# Reading mutations at an antibody interface with a DUF3168 protein

The target, a DUF3168 domain-containing protein from Hyphomicrobiales: MTPSYDLQLQMRALLAGDATVTALVPAANIFDRHKSPEVFPKIVLGEHQEVGDDLTFDRNTTRVFSTLHVFTRDLGLGTANKIAGAVRKALVGKIMGYVDFRFESVHFQRDPDGETGHAILSFEALFWEPAE

The starting antibody Fv: VH: DVQLQESGPSLVKPSQTLSLTCSVTGDPDSIEVWSWIRKFPGNRLEYMGYVLDDDTPYYNPSLKSRISITRDTSKNQYYLDLNSVTTEDTATYYCANNNLDYWGQGTLVTVSA VL: DIVLTQSPATLSVTPGNSVSLSCRASQSILIDLHWYQQKSHESPRLLIKFASQLESGIPSRFSGSGSGTDFTLSINSVETEDFGMYFCQQSYDRPWTFGGGTKLEIK

Predicted starting complex, target first:
């Protein structure tokens, strides 16, 4: 299992396990692929990028960059903002094991259709694989 | 630790409003989702709904507009109101926290003429 | 609504033996399935969350497995304190729903 797939599993588990997130976005509306049903509100676990990191002599670390998307259909960006805040609180400081998980940025926009509110959250994690 | 305790009448007449209180002690600030669940005779459990810290509610569609869940943070209490009850609303009512980690003791409410 | 079907309805067991309880969902709920124990005159107690994660303070003789539609709660070497009702609950989609329960009783 790659670090980014492990991270994706943990992220989904934390979001589906957070009472505030699931009150705002049903767990059924948390998707792990870009092509998702047209339901709102929803969370889409976005792309991951793994980069090798030379933080130690044994080179057992991998840096993972992850995105997460919130999509809403309210009149403004208020619901997307509220969901993004709940998502950050559910994830930051909660990823376990070999990962130093950090929030990097959030960007709020309205998609080109003029109807969909969109929050793009960016995270960075550091995996340390134990030498055996 | 958080403790939850239901209180209210044990007998309600048909067509009246059932009103229950959940009192929260220990660590009430740890609760973000304030839920009500009921257990019918015959062991069927039904999730009734919740209210969030910002007073946003969710109600099970099966209860339609009969249900209201509200809270008073100054008293560490939250409330269930169920309107127009019938004998089919006879159940043990529970309050519960967040992801249903802790439940109150439950209170049996009988709806009878 | 997502229907959870528990079987058997009643399971008689001699203490020291092992048992398995079944919960089947009417559609895939991934791993969003939780197990509760309820003894007479007590409130429900969370045992297992997300199909297989043992709740803090729950004895390791309890374990859970499954994903999608078929889930199992296992009790290895049943103790007398384990007798009571067991319910599964899904958190995948609202409204959250419960199974009809399995009664675990002494043989």
């Amino acid at each position: 299992m790659t670090p980014s797939y492990d991270l994706q599993l943990q992220m989904r588990a934390l979001l589906a396990g957070d009472a505030t997130v699931t009150a705002l976005v049903p767990a059924a509306n948390i998707f792990d692929r870009h092509k998702s049903p047209e339901v709102f509100p929803k969370i889409v676990l976005g792309e991951h990028q793994e980069v090798g990191d030379d933080l130690t002599f044994d080179r057992n670390t991998t840096r993972v960059f992850s995105t997460l998307h919130v999509f809403t259909r309210d009149l403004g960006l208020g619901t997307a903002n509220k969901i993004a805040g709940a998502v950050r609180k559910a994830l930051v400081g909660k990823i376990m094991g070999y990962v130093d998980f950090r929030f990097e940025s959030v960007h709020f926009q309205r998609d080109p259709d003029g109807e969909t509110g969109h929050a793009i959250l960016s995270f960075e994690a550091l995996f340390w694989e134990p030498a055996e | 630790d958080v403790q939850l305790q239901e209180s209210g009448p044990s007998l309600v007449k048909p067509s009246q409003t059932l009103s229950l209180t959940c009192s929260v002690t220990g660590d009430p600030d740890s609760i973000e989702v304030w839920s009500w669940i009921r257990k019918f005779p015959g062991n069927r459990l039904e999730y009734m709904g919740y209210v969030l810290d910002d007073d946003t509610p969710y109600y099970n569609p099966s209860l339609k507009s009969r249900i209201s869940i509200t809270r008073d943070t100054s008293k560490n209490q939250y409330y269930l109101d169920l309107n127009s009850v019938t004998t089919e609303d006879t159940a043990t009512y529970y309050c519960a926290n967040n992801n249903l980690d802790y439940w109150g003791q439950g209170t049996l409410v009988t709806v009878s003429a | 609504d997502i229907v959870l079907t528990q079987s058997p309805a009643t399971l008689s067991v001699t203490p020291g033996n092992s048992v398995s309880l079944s919960c089947r969902a009417s559609q895939s709920i991934l791993i969003d399935l939780h197990w509760y124990q309820q003894k007479s005159h007590e409130s429900p107690r969370l045992l297992i969350k997300f199909a297989s994660q043992l709740e803090s303070g729950i004895p390791s003789r309890f374990s859970g497995s499954g994903s999608g539609t078929d889930f199992t709660l296992s009790i290895n070497s049943v103790e007398t304190e384990d007798f009571g009702m067991y319910f599964c609950q899904q958190s995948y989609d609202r409204p959250w729903t419960f199974g009809g329960g399995t009664k675990l009783e002494i043989k």

Binder residues carry the prefix H: (heavy) or L: (light) and are numbered sequentially along each chain, not by an antibody scheme. Unprefixed residues belong to the target.

The site centered on a helical patch of small residues, including Ala16, Gly17, Ala19, Thr20 and Ala23, and a loop bearing Ala27 and Ala28. Charge came from Arg12, Asp18, Lys82 and Lys89. Every structure, gain and loss described here is a computational estimate, not a measurement.

## 1. H:Val33 and H:Asp54

Isoleucine in place of H:Val33, with tyrosine in place of H:Asp54, was predicted to bind far worse than the starting sequence. The valine had packed against Ala19, and the aspartate had formed a salt bridge with Lys82. No reliable pose emerged, so crowding near Ala19 and loss of the charge pair were only possible causes.

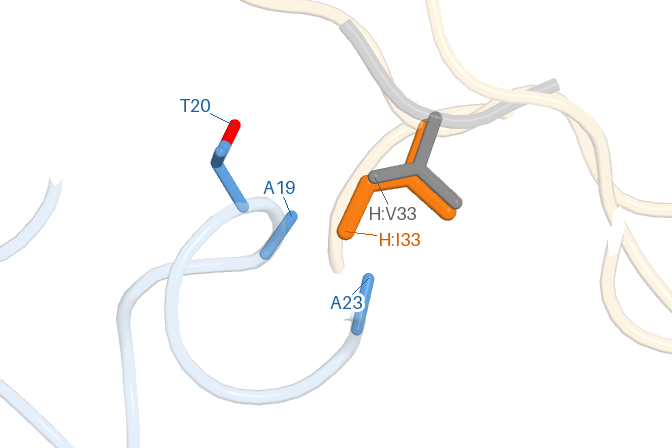
Isoleucine in place of H:Val33, overlaid on the parent pose near Ala19, Thr20 and Ala23, with the old side chain gray, the new one orange and target residues blue. In every panel, a dashed line is a polar contact in that particular model; the description keeps to bonds found in a majority of the models.

## 2. H:Ile31 and H:Pro57

Valine in place of H:Ile31 and isoleucine in place of H:Pro57 were together expected to enhance affinity, and this candidate became the parent sequence. Neither position touched the target consistently, before or after. Nearby, however, H:Leu52 gained packing against Leu24, while H:Asp54 packed against Lys82 and H:Thr56 hydrogen-bonded to it. Removing the rigid proline may have let CDR-H2 settle closer, though neither mutation was tested alone.

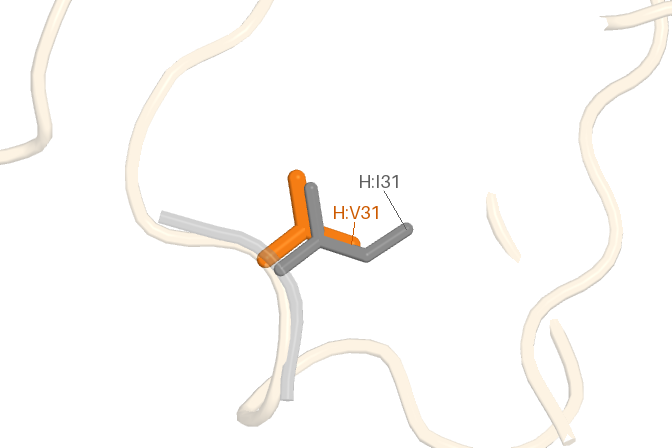
Valine in place of H:Ile31, with no target residue close enough to draw.

## 3. H:Val33 and L:Asp32

With glycine in place of H:Val33 and asparagine in place of L:Asp32, the candidate was far inferior to the parent sequence by the score. Its placement was uncertain. Glycine removed the side chain that had covered Ala19 and Ala23, and neutral asparagine could not reproduce the salt bridge to Arg12; either loss could have mattered.

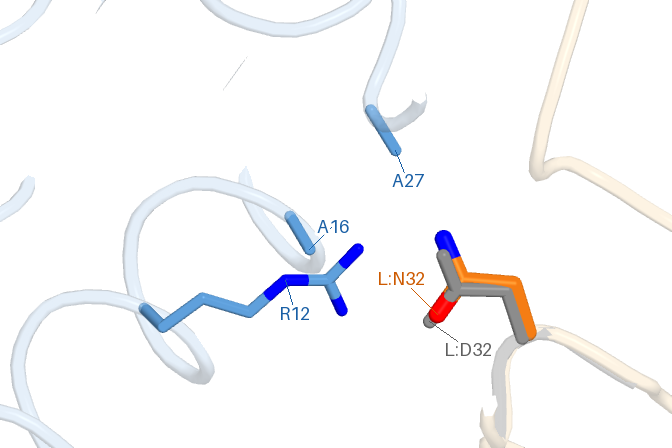
Asparagine in place of L:Asp32, overlaid on the parent pose near Arg12, Ala16 and Ala27.

## 4. H:Thr56 and L:Arg94

Arginine in place of H:Thr56, plus glutamate in place of L:Arg94, was expected to reduce affinity sharply. The threonine had hydrogen-bonded to Lys82, which arginine might repel. L:Arg94 had lain against Pro26 and bonded to the Ala23 backbone, whose carbonyl would find no donor in glutamate. Without a dependable pose, both explanations remained inferences.

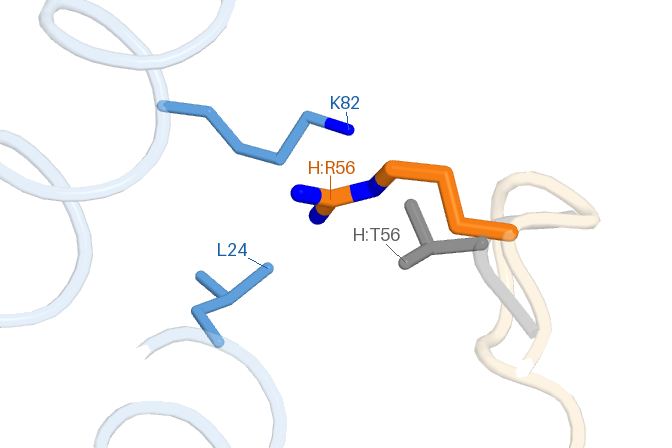
Arginine in place of H:Thr56, overlaid on the parent pose near Leu24 and Lys82.

## 5. H:Asn98 and L:Leu30

Tyrosine in place of H:Asn98 and glutamate in place of L:Leu30 gave much worse predicted binding. The asparagine had sat against Ala19, where a ring may have been too bulky. The leucine had only grazed Arg12, and although glutamate offered a complementary charge, no convincing complex formed.

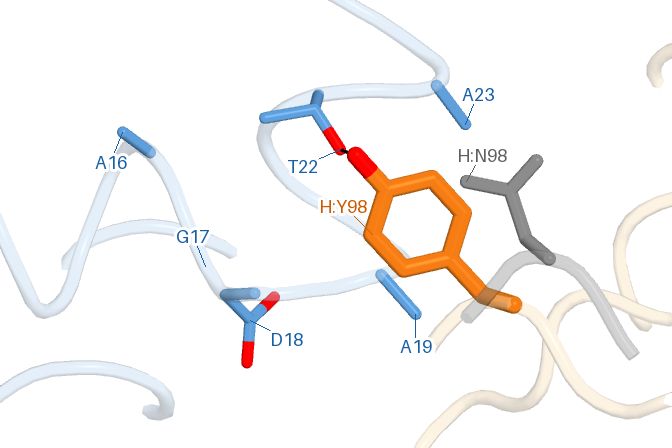
Tyrosine in place of H:Asn98, with Ala19 and neighboring target residues.

## 6. L:Ser91 and L:Tyr92

Tryptophan in place of L:Ser91, alongside glutamate in place of L:Tyr92, was predicted to bind worse. Where serine had brushed Ala27, tryptophan packed against and hydrogen-bonded to Thr22, and L:Trp96 gained contact with Ala23. Glutamate kept tyrosine's packing and backbone bonds with Ala27 and Ala28.

The losses lay elsewhere: H:Leu52 left Ala23, and the salt bridges from H:Asp54 to Lys82 and from L:Asp32 to Arg12 disappeared. These apparently outweighed the local gains.

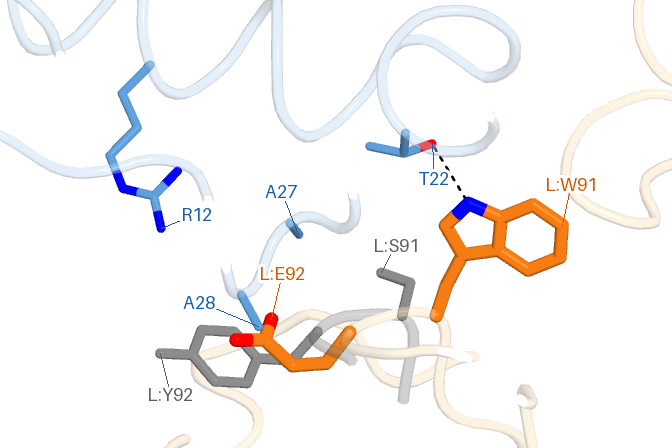
Tryptophan in place of L:Ser91 and glutamate in place of L:Tyr92, with Arg12, Thr22, Ala27 and Ala28.

## 7. H:Tyr50 and L:Asp32

A candidate with serine in place of H:Tyr50 and glutamate in place of L:Asp32 was greatly inferior by the score and could not be placed reliably. Tyrosine had both covered Ala23 and hydrogen-bonded to its backbone, probably beyond serine's reach. Glutamate kept the charge that had paired with Arg12 but lengthened the side chain.

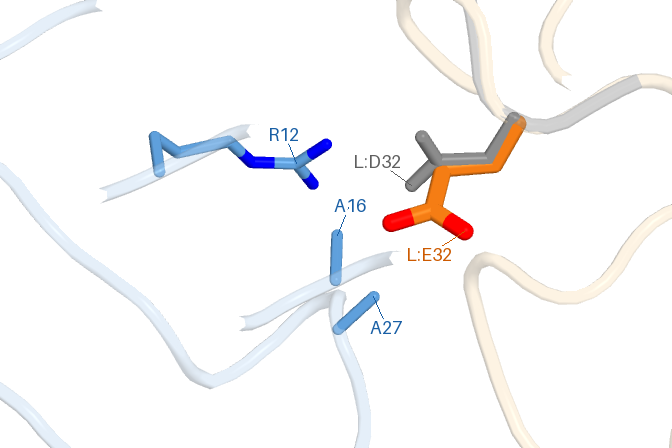
Glutamate in place of L:Asp32, overlaid on the parent pose near Arg12, Ala16 and Ala27.

## 8. H:Tyr50 and L:Trp96

Valine in place of H:Tyr50, with glutamate in place of L:Trp96, was expected to reduce affinity steeply. Tyrosine's hold on Ala23 and tryptophan's faint contact with Thr22 vanished, and neither replacement engaged the target steadily. H:Glu32 lost its hydrogen bond to Thr20 and its unfavorable proximity to Asp18, while H:Asp54 stopped packing against Lys82. Removing both rings seemed to loosen the wider interface.

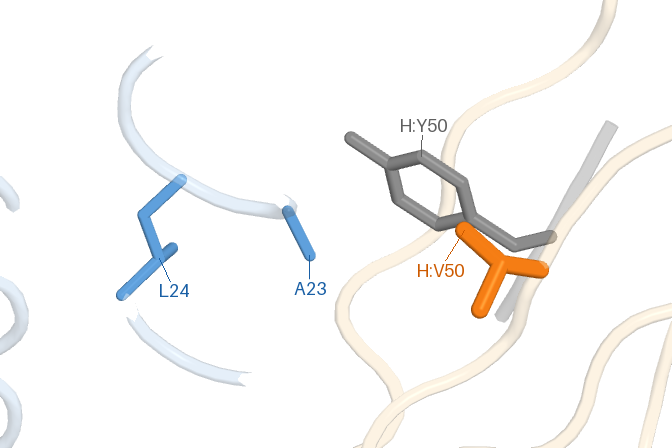
Valine in place of H:Tyr50, with Ala23 and Leu24.

## 9. H:Tyr50 and L:Tyr92

Valine in place of H:Tyr50, now paired with asparagine in place of L:Tyr92, was predicted to bind far worse. The tyrosines had contacted Ala23 and the Ala27–Ala28 loop, respectively, and no trustworthy pose remained. Like serine, valine probably fell short of Ala23.

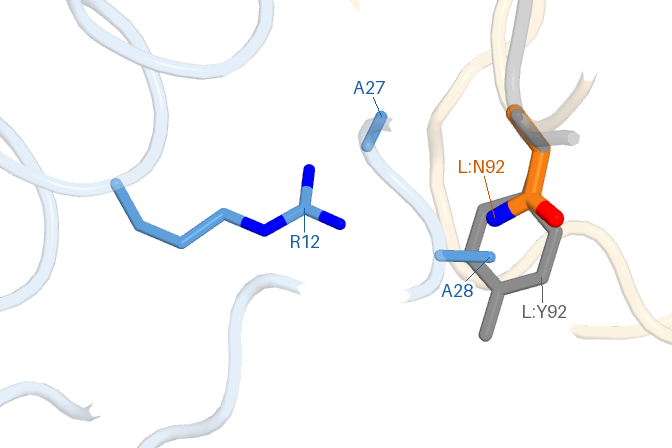
Asparagine in place of L:Tyr92, with Arg12, Ala27 and Ala28.

## 10. L:Asp32 and L:Arg94

Glutamate in place of L:Asp32 and proline in place of L:Arg94 left the candidate far inferior by the score. Its binding mode was unresolved. The longer acid may have fitted Arg12 poorly, while proline removed the side chain that had reached toward Ala23 and Pro26 and could have distorted CDR-L3.

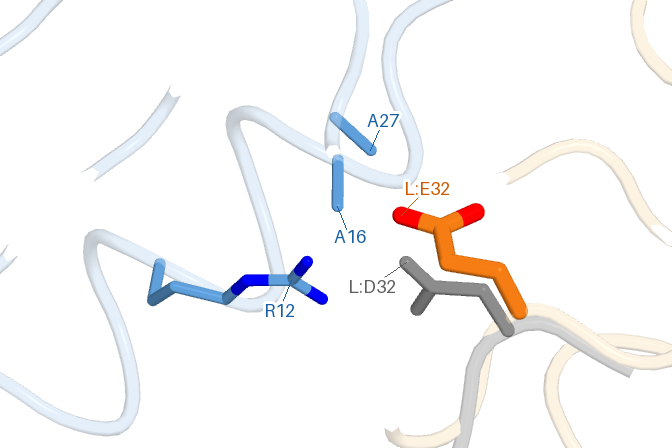
Glutamate in place of L:Asp32, overlaid on the parent pose near Arg12, Ala16 and Ala27.

## 11. H:Asn98 and L:Tyr92

For leucine in place of H:Asn98 with methionine in place of L:Tyr92, predicted binding was much worse. The original residues had packed against Ala19 and the Ala27–Ala28 loop. Hydrophobic replacements might seem suited to alanines, yet no credible pose appeared, suggesting that shape or polar groups also mattered.

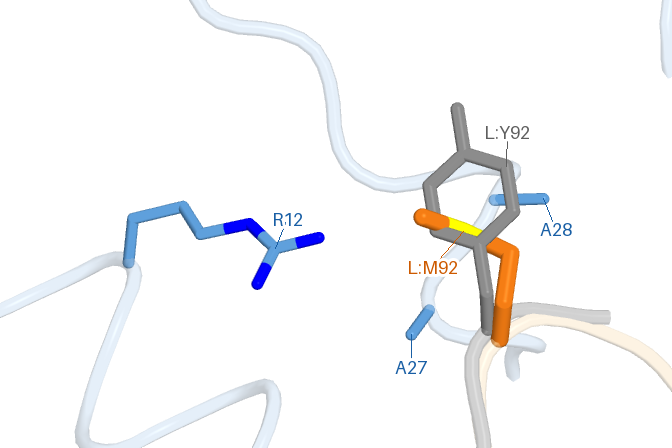
Methionine in place of L:Tyr92, with Arg12, Ala27 and Ala28.

## 12. L:Ser91 and L:Tyr92

Aspartate in place of L:Ser91, plus phenylalanine in place of L:Tyr92, was expected to reduce affinity greatly. Phenylalanine retained a ring at the position facing Ala27 and Ala28, while aspartate put charge where serine had skimmed Ala27. Burying that charge could have been costly, but the pose was too uncertain to tell.

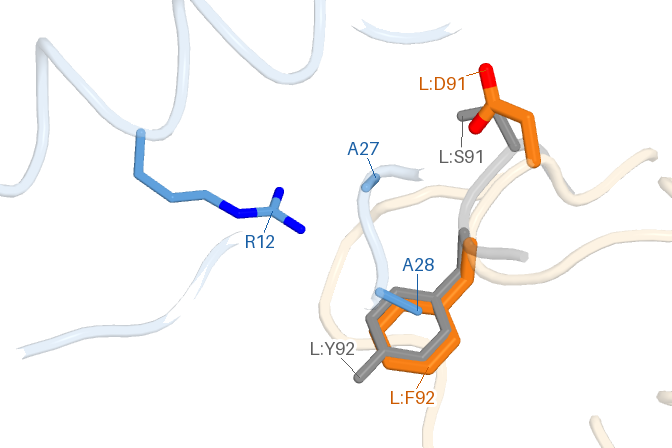
Aspartate in place of L:Ser91 and phenylalanine in place of L:Tyr92, overlaid on the parent pose near Arg12, Ala27 and Ala28.

## 13. L:Phe50 and L:Tyr92

With tyrosine in place of L:Phe50 and leucine in place of L:Tyr92, the candidate was predicted to bind far worse. Phenylalanine had rested on Ala16 and Gly17, perhaps leaving no room for a hydroxyl, and leucine altered the side chain facing Ala27 and Ala28. No firm pose was available to separate these effects.

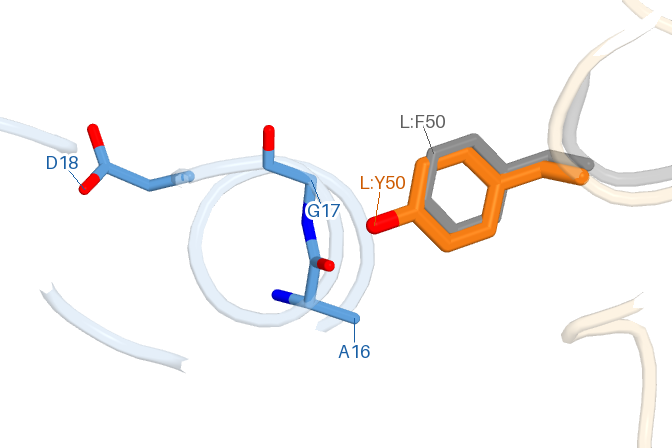
Tyrosine in place of L:Phe50, overlaid on the parent pose near Ala16, Gly17 and Asp18.

## 14. H:Trp34 and L:Ile31

Leucine in place of H:Trp34, together with glutamine in place of L:Ile31, was superior to the parent sequence by the score, and both were kept. Neither original residue had touched the target steadily. Leucine did not either, and glutamine only grazed Arg12, so the contacts left the gain unexplained.

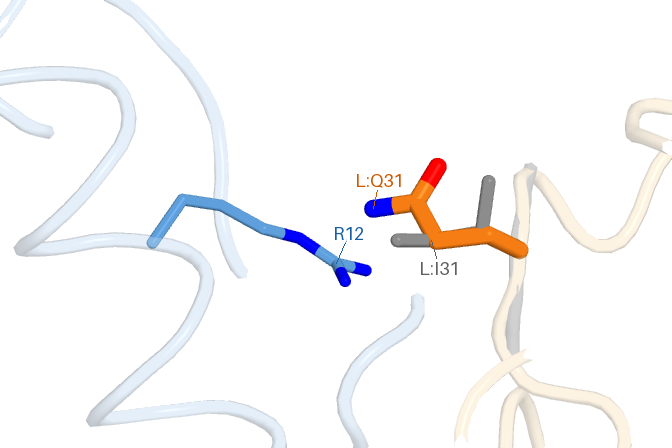
Glutamine in place of L:Ile31, with Arg12.

## What the predictions favored

Candidate 14 was the best overall, carrying H:Val31, H:Leu34, H:Ile57 and L:Gln31. It was predicted to bind far better than the starting antibody, with a confidently modelled interface.

Final sequence: VH: DVQLQESGPSLVKPSQTLSLTCSVTGDPDSVEVLSWIRKFPGNRLEYMGYVLDDDTIYYNPSLKSRISITRDTSKNQYYLDLNSVTTEDTATYYCANNNLDYWGQGTLVTVSA VL: DIVLTQSPATLSVTPGNSVSLSCRASQSILQDLHWYQQKSHESPRLLIKFASQLESGIPSRFSGSGSGTDFTLSINSVETEDFGMYFCQQSYDRPWTFGGGTKLEIK

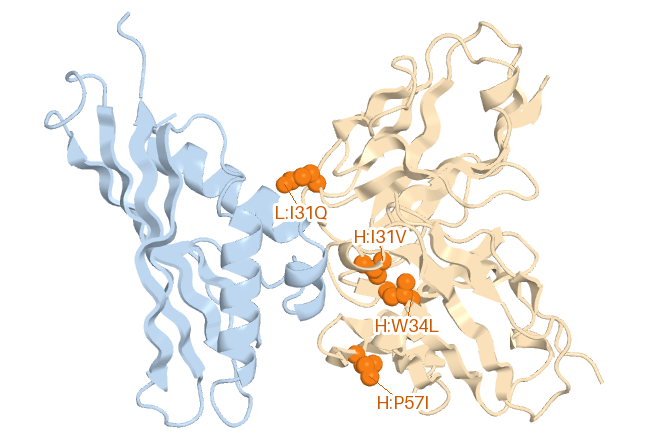
The final complex, with the target pale blue, the binder pale orange and side chains differing from the start as orange spheres.

Both gains came from positions without steady target contact, whereas every candidate that altered an established contact fared worse. Because mutations came in pairs, individual preferences remained tentative.

The predictions favored close packing over the target's small residues: compact H:Val33, H:Asn98 and H:Asn99 on Ala19, hydrophobic H:Leu52 on Ala23 and Leu24, and aromatic L:Phe50 on Ala16 and Gly17. L:Arg94 and L:Trp96 covered Pro26 and Thr22. Hydrogen bonds tied H:Tyr50 and H:Asn99 to the backbones of Ala23 and Gly17, and the L:Tyr92 backbone to Ala27 and Ala28. Acids met the positive charges, with L:Asp32 at Arg12, H:Glu32 at Lys89 and H:Asp54 at Lys82, supported by the H:Thr56 hydroxyl.

The changes to avoid, by these predictions, were shrinking H:Tyr50, replacing L:Tyr92 or L:Arg94, adding bulk or removing packing near Ala19, and disturbing the aspartates facing Arg12 and Lys82.